# Mutational analysis of an antibody Fv designed against a thioesterase domain

The starting design was a 224-residue antibody Fv, modelled against a thioesterase domain-containing protein from Hyphomicrobiales. All structures and outcomes below came from structure prediction rather than measurement, and real binding may differ. Residues are numbered sequentially along each chain, without an antibody numbering scheme.

Target sequence: MGIVHGGWLLTFADYCLFVTARTASDPDEIVTISMNSEFVGMTFPSQRVEAKAEIVRAGRSLIFVRGLVSGLKGPILNFSGVAKVVPNKKISP

Starting design: VH: EVQLVESGGGLVQPGGSLRLSCAASEFTLSNYPMSWVRQAPGKGLEWVSVIFLLNLIFYADSVKGRFTISRDSSKNTLYLQMNSLRAEDTAVYYCARNDGFNRFDYWGQGTLVTVSS VL: DIQMTQPPSPLFASVGDRVTITCRASQSIRRRVAWYQQKPGKAPKLLIYKANELQSGVPSRFSGSGSETEFTLTISSLQPDDFATYYCQQYFGVKTTFGQGTKVEIK

The Fv lay along a target helix and the loop that follows it. In CDR-H2, VH F52, L53, L54 and L56 together covered target F12, Y15, C16 and V19. In CDR-H3, VH F101 rested against target R22, D26 and P27, and VH R103 formed a salt bridge with D26. VL R30, R32 and K50 hydrogen-bonded to the target backbone, while VL F92 contacted target I55 and A58 and VL V94 contacted T20. This design was the first baseline, the best design so far against which each new one was compared.

## 1. VL positions 32 and 92

The first design combined R to L at VL position 32 with F to D at VL position 92. Predicted binding was much weaker, and the baseline was kept.

In CDR-L1, R32 had hydrogen-bonded to the backbone of target T23 and A24, which a leucine side chain cannot do. In CDR-L3, aspartate put a charge where F92 had met nonpolar target I55 and A58. The design could not be placed reliably on the target, and either mutation may have been responsible.

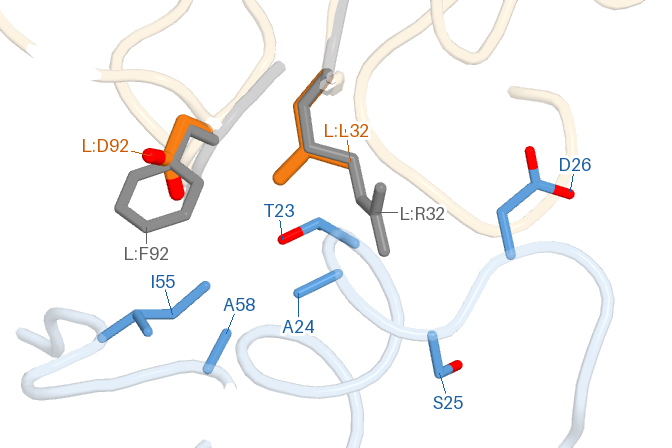
VL R to L at position 32 and F to D at position 92, overlaid on the earlier pose, with old side chains gray, new ones orange and target T23, A24, I55 and A58 among the residues in blue. Throughout, dashed lines are the polar contacts of just the one model drawn; the discussion ignores those that don't recur across predictions.

## 2. VH position 99

The D to Y change at VH position 99 was neutral for predicted binding and was not retained.

D99, in CDR-H3, had no consistent target contact, and tyrosine only grazed target D26. The pose shifted: VH F101 gained contact with target V19 and T23, while CDR-H2 lost some packing against F12 and Y15. These gains and losses may have offset each other.

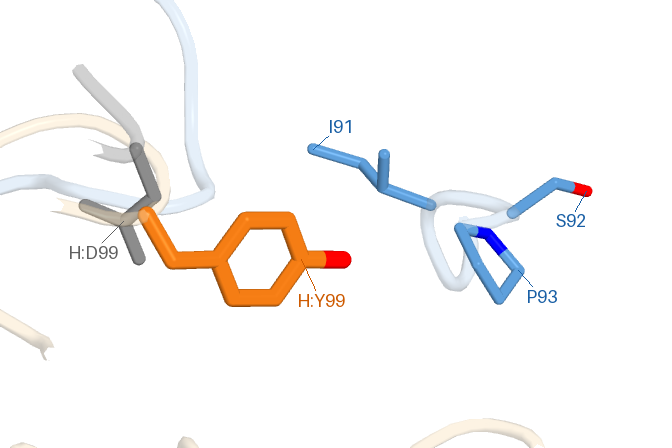
VH D to Y at position 99, shown with target I91, S92 and P93.

## 3. VH position 101

F to Y at VH position 101 was of interest because it left modelled binding about the same. The baseline stood.

Tyrosine kept the contacts with target R22 and D26 but not with P27. Its hydroxyl found no new hydrogen bond, suggesting that this polar surface tolerated the group without rewarding it.

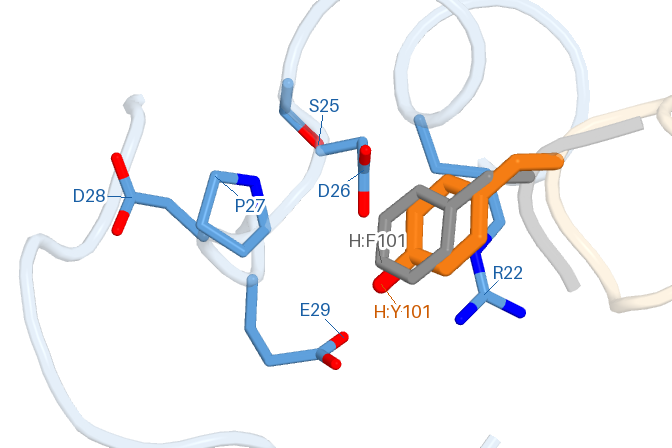
VH F to Y at position 101, shown with target R22, D26 and P27.

## 4. VH position 56

Next came L to V at VH position 56. It made little difference to predicted binding and was not adopted.

The shorter valine still lay against target F12, Y15 and C16 but no longer reached V19. Elsewhere, VH F58 gained contact with target A53, and VL R32 with S25 and D26. A smaller hydrophobic residue appeared sufficient for this helical face.

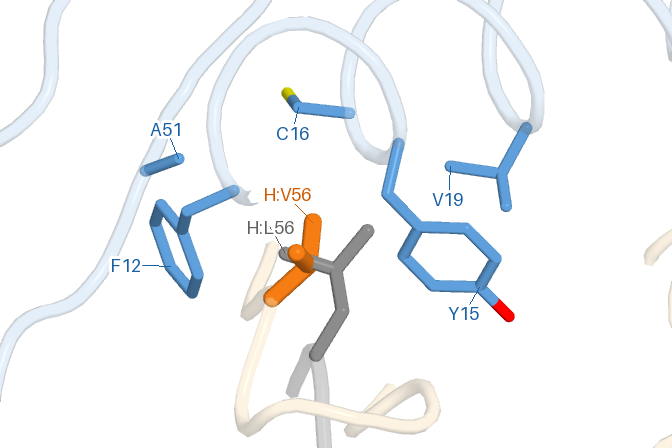
VH L to V at position 56, shown with target F12, Y15, C16 and V19.

## 5. VH position 56

The L to S change at VH position 56 sharply weakened predicted binding and was discarded.

Leucine had covered target F12, Y15, C16 and V19, whereas serine yielded no dependable model of the complex. Since valine was tolerated, the likely explanation was that serine was too small and polar to bury this hydrophobic patch.

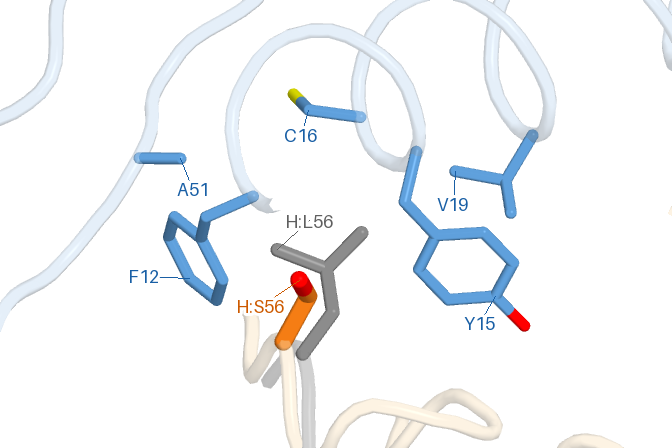
VH L to S at position 56, overlaid on the earlier pose with target F12, Y15, C16 and V19.

## 6. VH position 101 and VL position 92

F to N at VH position 101, together with F to Y at VL position 92, merited attention because the pair impaired predicted binding. Neither was kept.

Asparagine removed the ring that had rested on target R22, D26 and P27, and tyrosine added a hydroxyl to the ring beside target I55 and A58. The resulting pose was too uncertain for contacts to be assigned, and the two effects could not be separated.

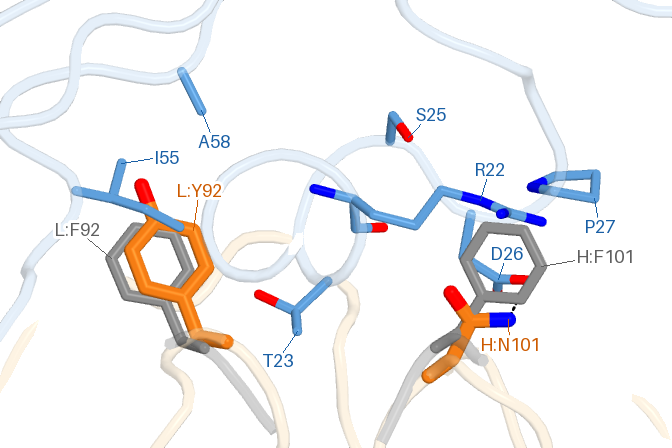
VH F to N at position 101 and VL F to Y at position 92, shown with target R22, D26, P27, I55 and A58.

## 7. VL positions 30 and 94

This design paired R to K at VL position 30 with V to L at VL position 94. Predicted binding improved greatly, and both mutations entered the new baseline.

R30 had hydrogen-bonded to the backbone of target A58, whereas K30 bonded to that of A24 at the end of the helix. The longer L94 kept target T20 and also reached V19, plausibly burying more nonpolar surface.

Nearby contacts reorganized. VL R31 gained a salt bridge with target D26 as VH R103 lost its own, VH F101 moved from D26 to D28, and VL R32 exchanged its backbone bond to A24 for one to R22. The gain could not be credited to either mutation alone.

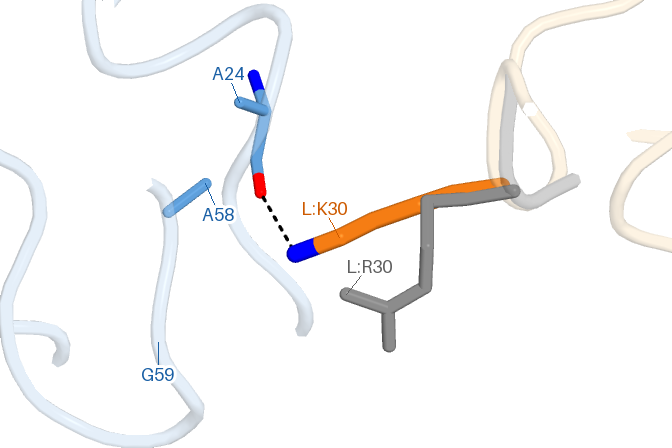
VL R to K at position 30, with the earlier binder overlaid on the new pose beside target A24, A58 and G59.

## 8. VL position 32

The R to K change at VL position 32 strengthened predicted binding and was carried forward into the baseline.

Both residues formed a salt bridge with target D28 and hydrogen-bonded to the backbone of R22 and S25. Lysine gave up the bond to T23 but extended its packing from T23 to A24 and S25. Carbonyls at the end of a helix suit a positive group, and the compact amine may have fitted among them better than arginine's broad guanidinium.

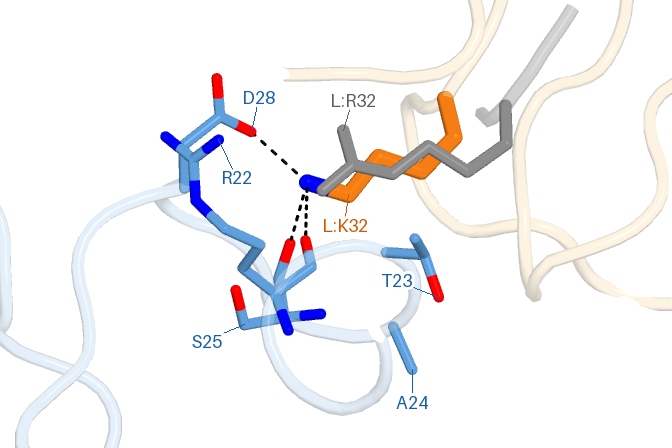
VL R to K at position 32, shown with target R22, T23, A24, S25 and D28.

## 9. VH position 101

F to I at VH position 101 was informative because it scarcely moved predicted binding. The baseline was unchanged.

Isoleucine kept the contact with target R22 and lost that with D28, which gained a salt bridge from VH R103. With both tyrosine and isoleucine tolerated, the position seemed to need bulk against R22 rather than a particular ring.

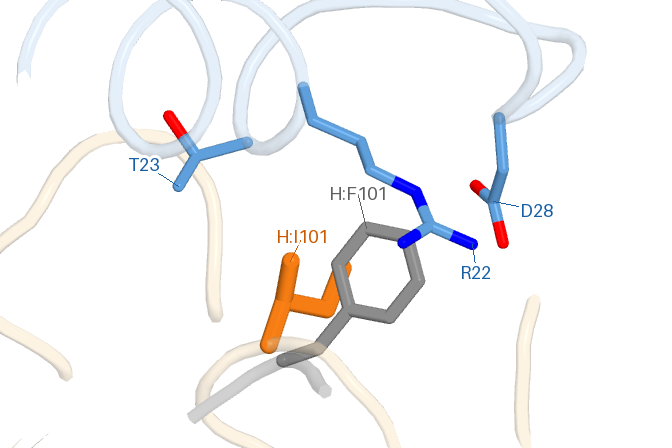
VH F to I at position 101, shown with target R22, T23 and D28.

## 10. VL positions 91 and 92

Y to R at VL position 91 was then combined with F to N at VL position 92. Modelled binding fell steeply, and the baseline was retained.

Y91 had only brushed target T23, and arginine formed a salt bridge with D26. However, N92 made no lasting contact where F92 had lain against target A24. The VL R31 bridge to D26, the VL K30 bond to A24 and the VH F101 contact with D28 also disappeared. The new salt bridge thus replaced an existing one, and this design did not establish which mutation caused the decline.

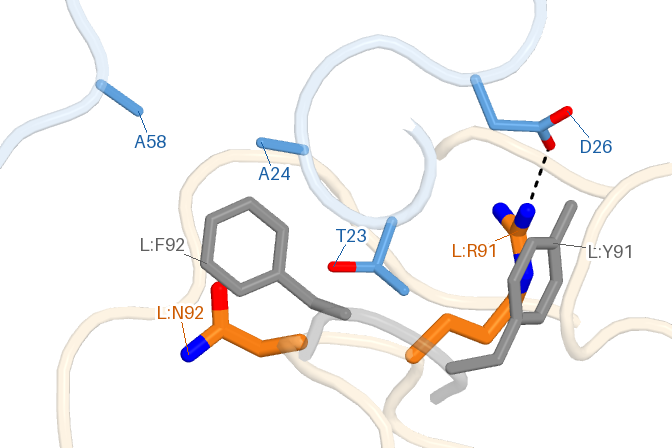
VL Y to R at position 91 and F to N at position 92, shown with target T23, A24, D26 and A58.

## 11. VL position 94

The L to F change at VL position 94 greatly reduced predicted binding and was not kept.

In the current baseline, leucine lay between target T20 on the helix and A53 on a strand. Phenylalanine touched V19 and T20 instead. This modest difference did not explain so large a loss, although the rigid ring may have been too bulky for a site that accepted valine and leucine.

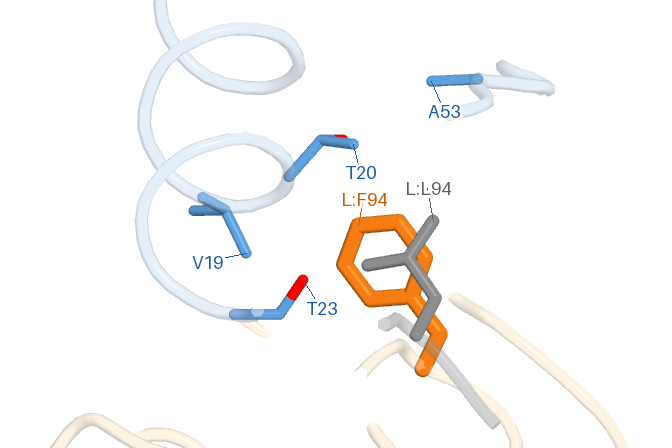
VL L to F at position 94, shown with target V19, T20, T23 and A53.

## 12. VL position 92

F to V at VL position 92 deserved examination because it severely impaired predicted binding. It was discarded.

Valine did not sustain the contact with target A24, and the pose shifted. As in design 10, VL K30 lost target A24, VL R31 lost D26 and VH F101 lost D28. Here a single mutation sufficed, suggesting that phenylalanine helped to position the neighbouring loops in a way that a small hydrophobic residue could not.

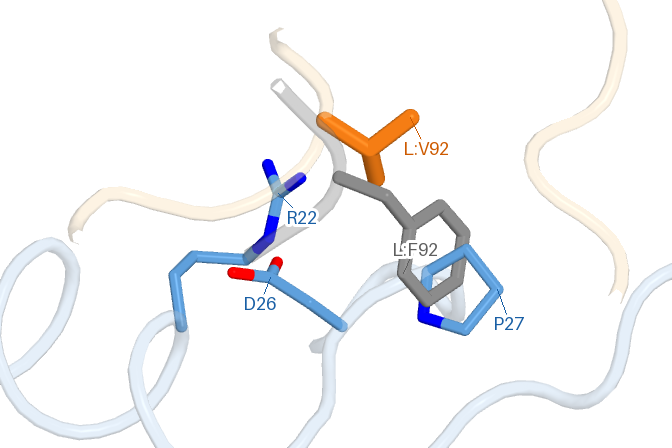
VL F to V at position 92, with the earlier binder overlaid on the new pose beside target R22, D26 and P27.

## 13. VH position 54

The next mutation was L to I at VH position 54. Predicted binding stayed about level, so leucine remained.

Both isomers lay against target F12 and Y15, consistent with their similar size and hydrophobicity. Elsewhere, VH F101 gained target T23 and VL L94 lost A53, with no evident net effect.

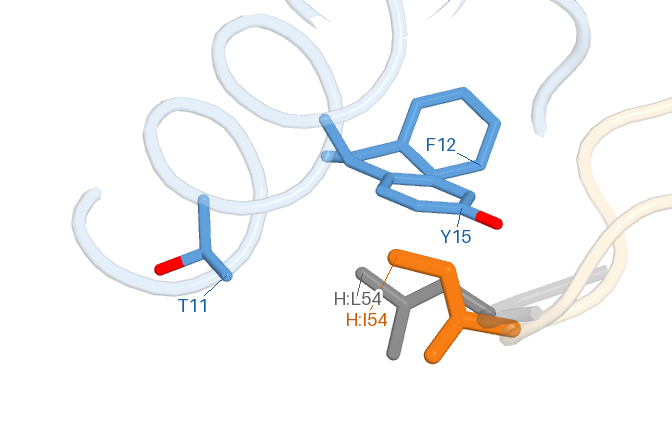
VH L to I at position 54, shown with target T11, F12 and Y15.

## 14. VL position 32

The K to N change at VL position 32 made predicted binding far weaker, and the baseline stood.

The shorter, neutral asparagine hydrogen-bonded to the backbone of target T23, but lost lysine's bonds to R22 and S25 and its salt bridge with D28. VH R103 regained its bridge to target D26 as VL R31 lost its own. Hydrogen bonding alone apparently could not replace length and charge.

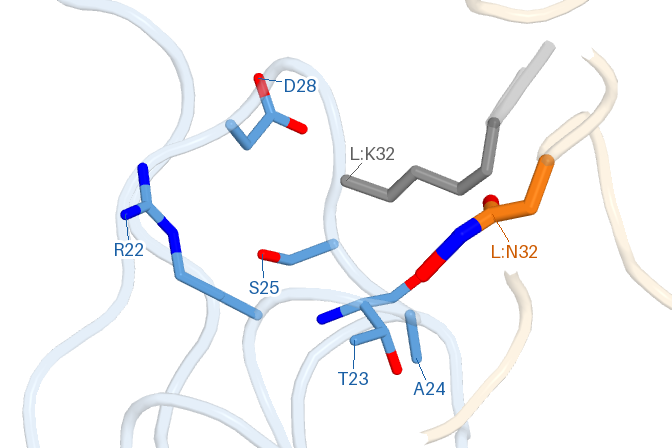
VL K to N at position 32, shown with target R22, T23, S25 and D28.

## 15. VL position 32

K to T at VL position 32 was of note because it lowered predicted binding. It was not adopted.

Threonine made only glancing contact with target T23 and A24, without lysine's backbone bonds or its bridge to D28. VH F101 and R103 again returned to target D26. This too pointed to a need for a long, positive side chain, although the contacts did not explain why threonine cost less than asparagine.

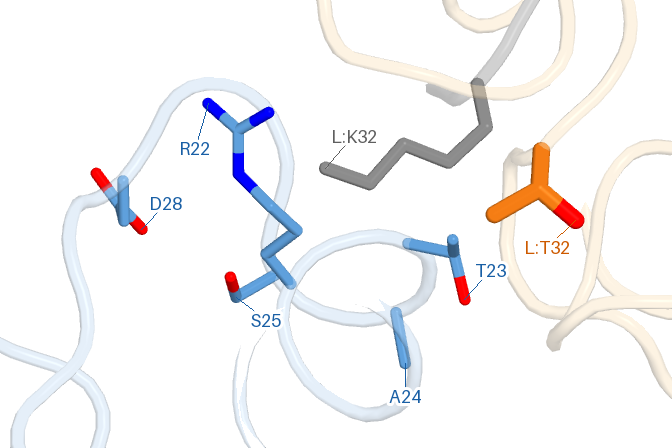
VL K to T at position 32, shown with target R22, T23, A24, S25 and D28.

## Final design and target preferences

Design 8 was the best overall, with a confidently modelled interface and much stronger predicted binding than the starting design. It carried R to K at positions 30 and 32 and V to L at position 94, all in VL.

Final design: VH: EVQLVESGGGLVQPGGSLRLSCAASEFTLSNYPMSWVRQAPGKGLEWVSVIFLLNLIFYADSVKGRFTISRDSSKNTLYLQMNSLRAEDTAVYYCARNDGFNRFDYWGQGTLVTVSS VL: DIQMTQPPSPLFASVGDRVTITCRASQSIKRKVAWYQQKPGKAPKLLIYKANELQSGVPSRFSGSGSETEFTLTISSLQPDDFATYYCQQYFGLKTTFGQGTKVEIK

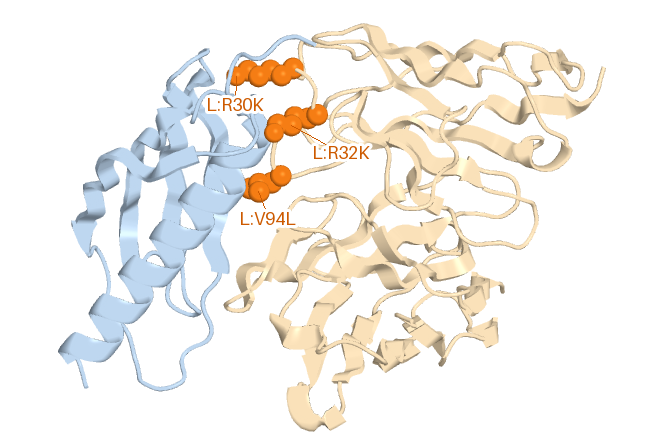
The final complex, with the target pale blue, the binder pale orange and the side chains that differ from the start as orange spheres.

The predictions favored hydrophobic coverage of target F12, Y15, C16 and V19 by CDR-H2. Leucine or isoleucine served at VH position 54 and leucine or valine at VH position 56. VH position 101 accepted phenylalanine, tyrosine or isoleucine against target R22.

At the helix end and the acidic loop beyond it, the models favored long, positive side chains. Lysine was best at VL position 32, bonding to the target backbone and pairing with D28, supported by VL R31 at target D26 and VL K50 at D28. VL K30 and L94 were favored as a pair, and every design that replaced VL F92 fared worse.

The predictions argued against serine at VH position 56, short neutral residues at VL position 32, a small residue at VL position 92 and phenylalanine at VL position 94.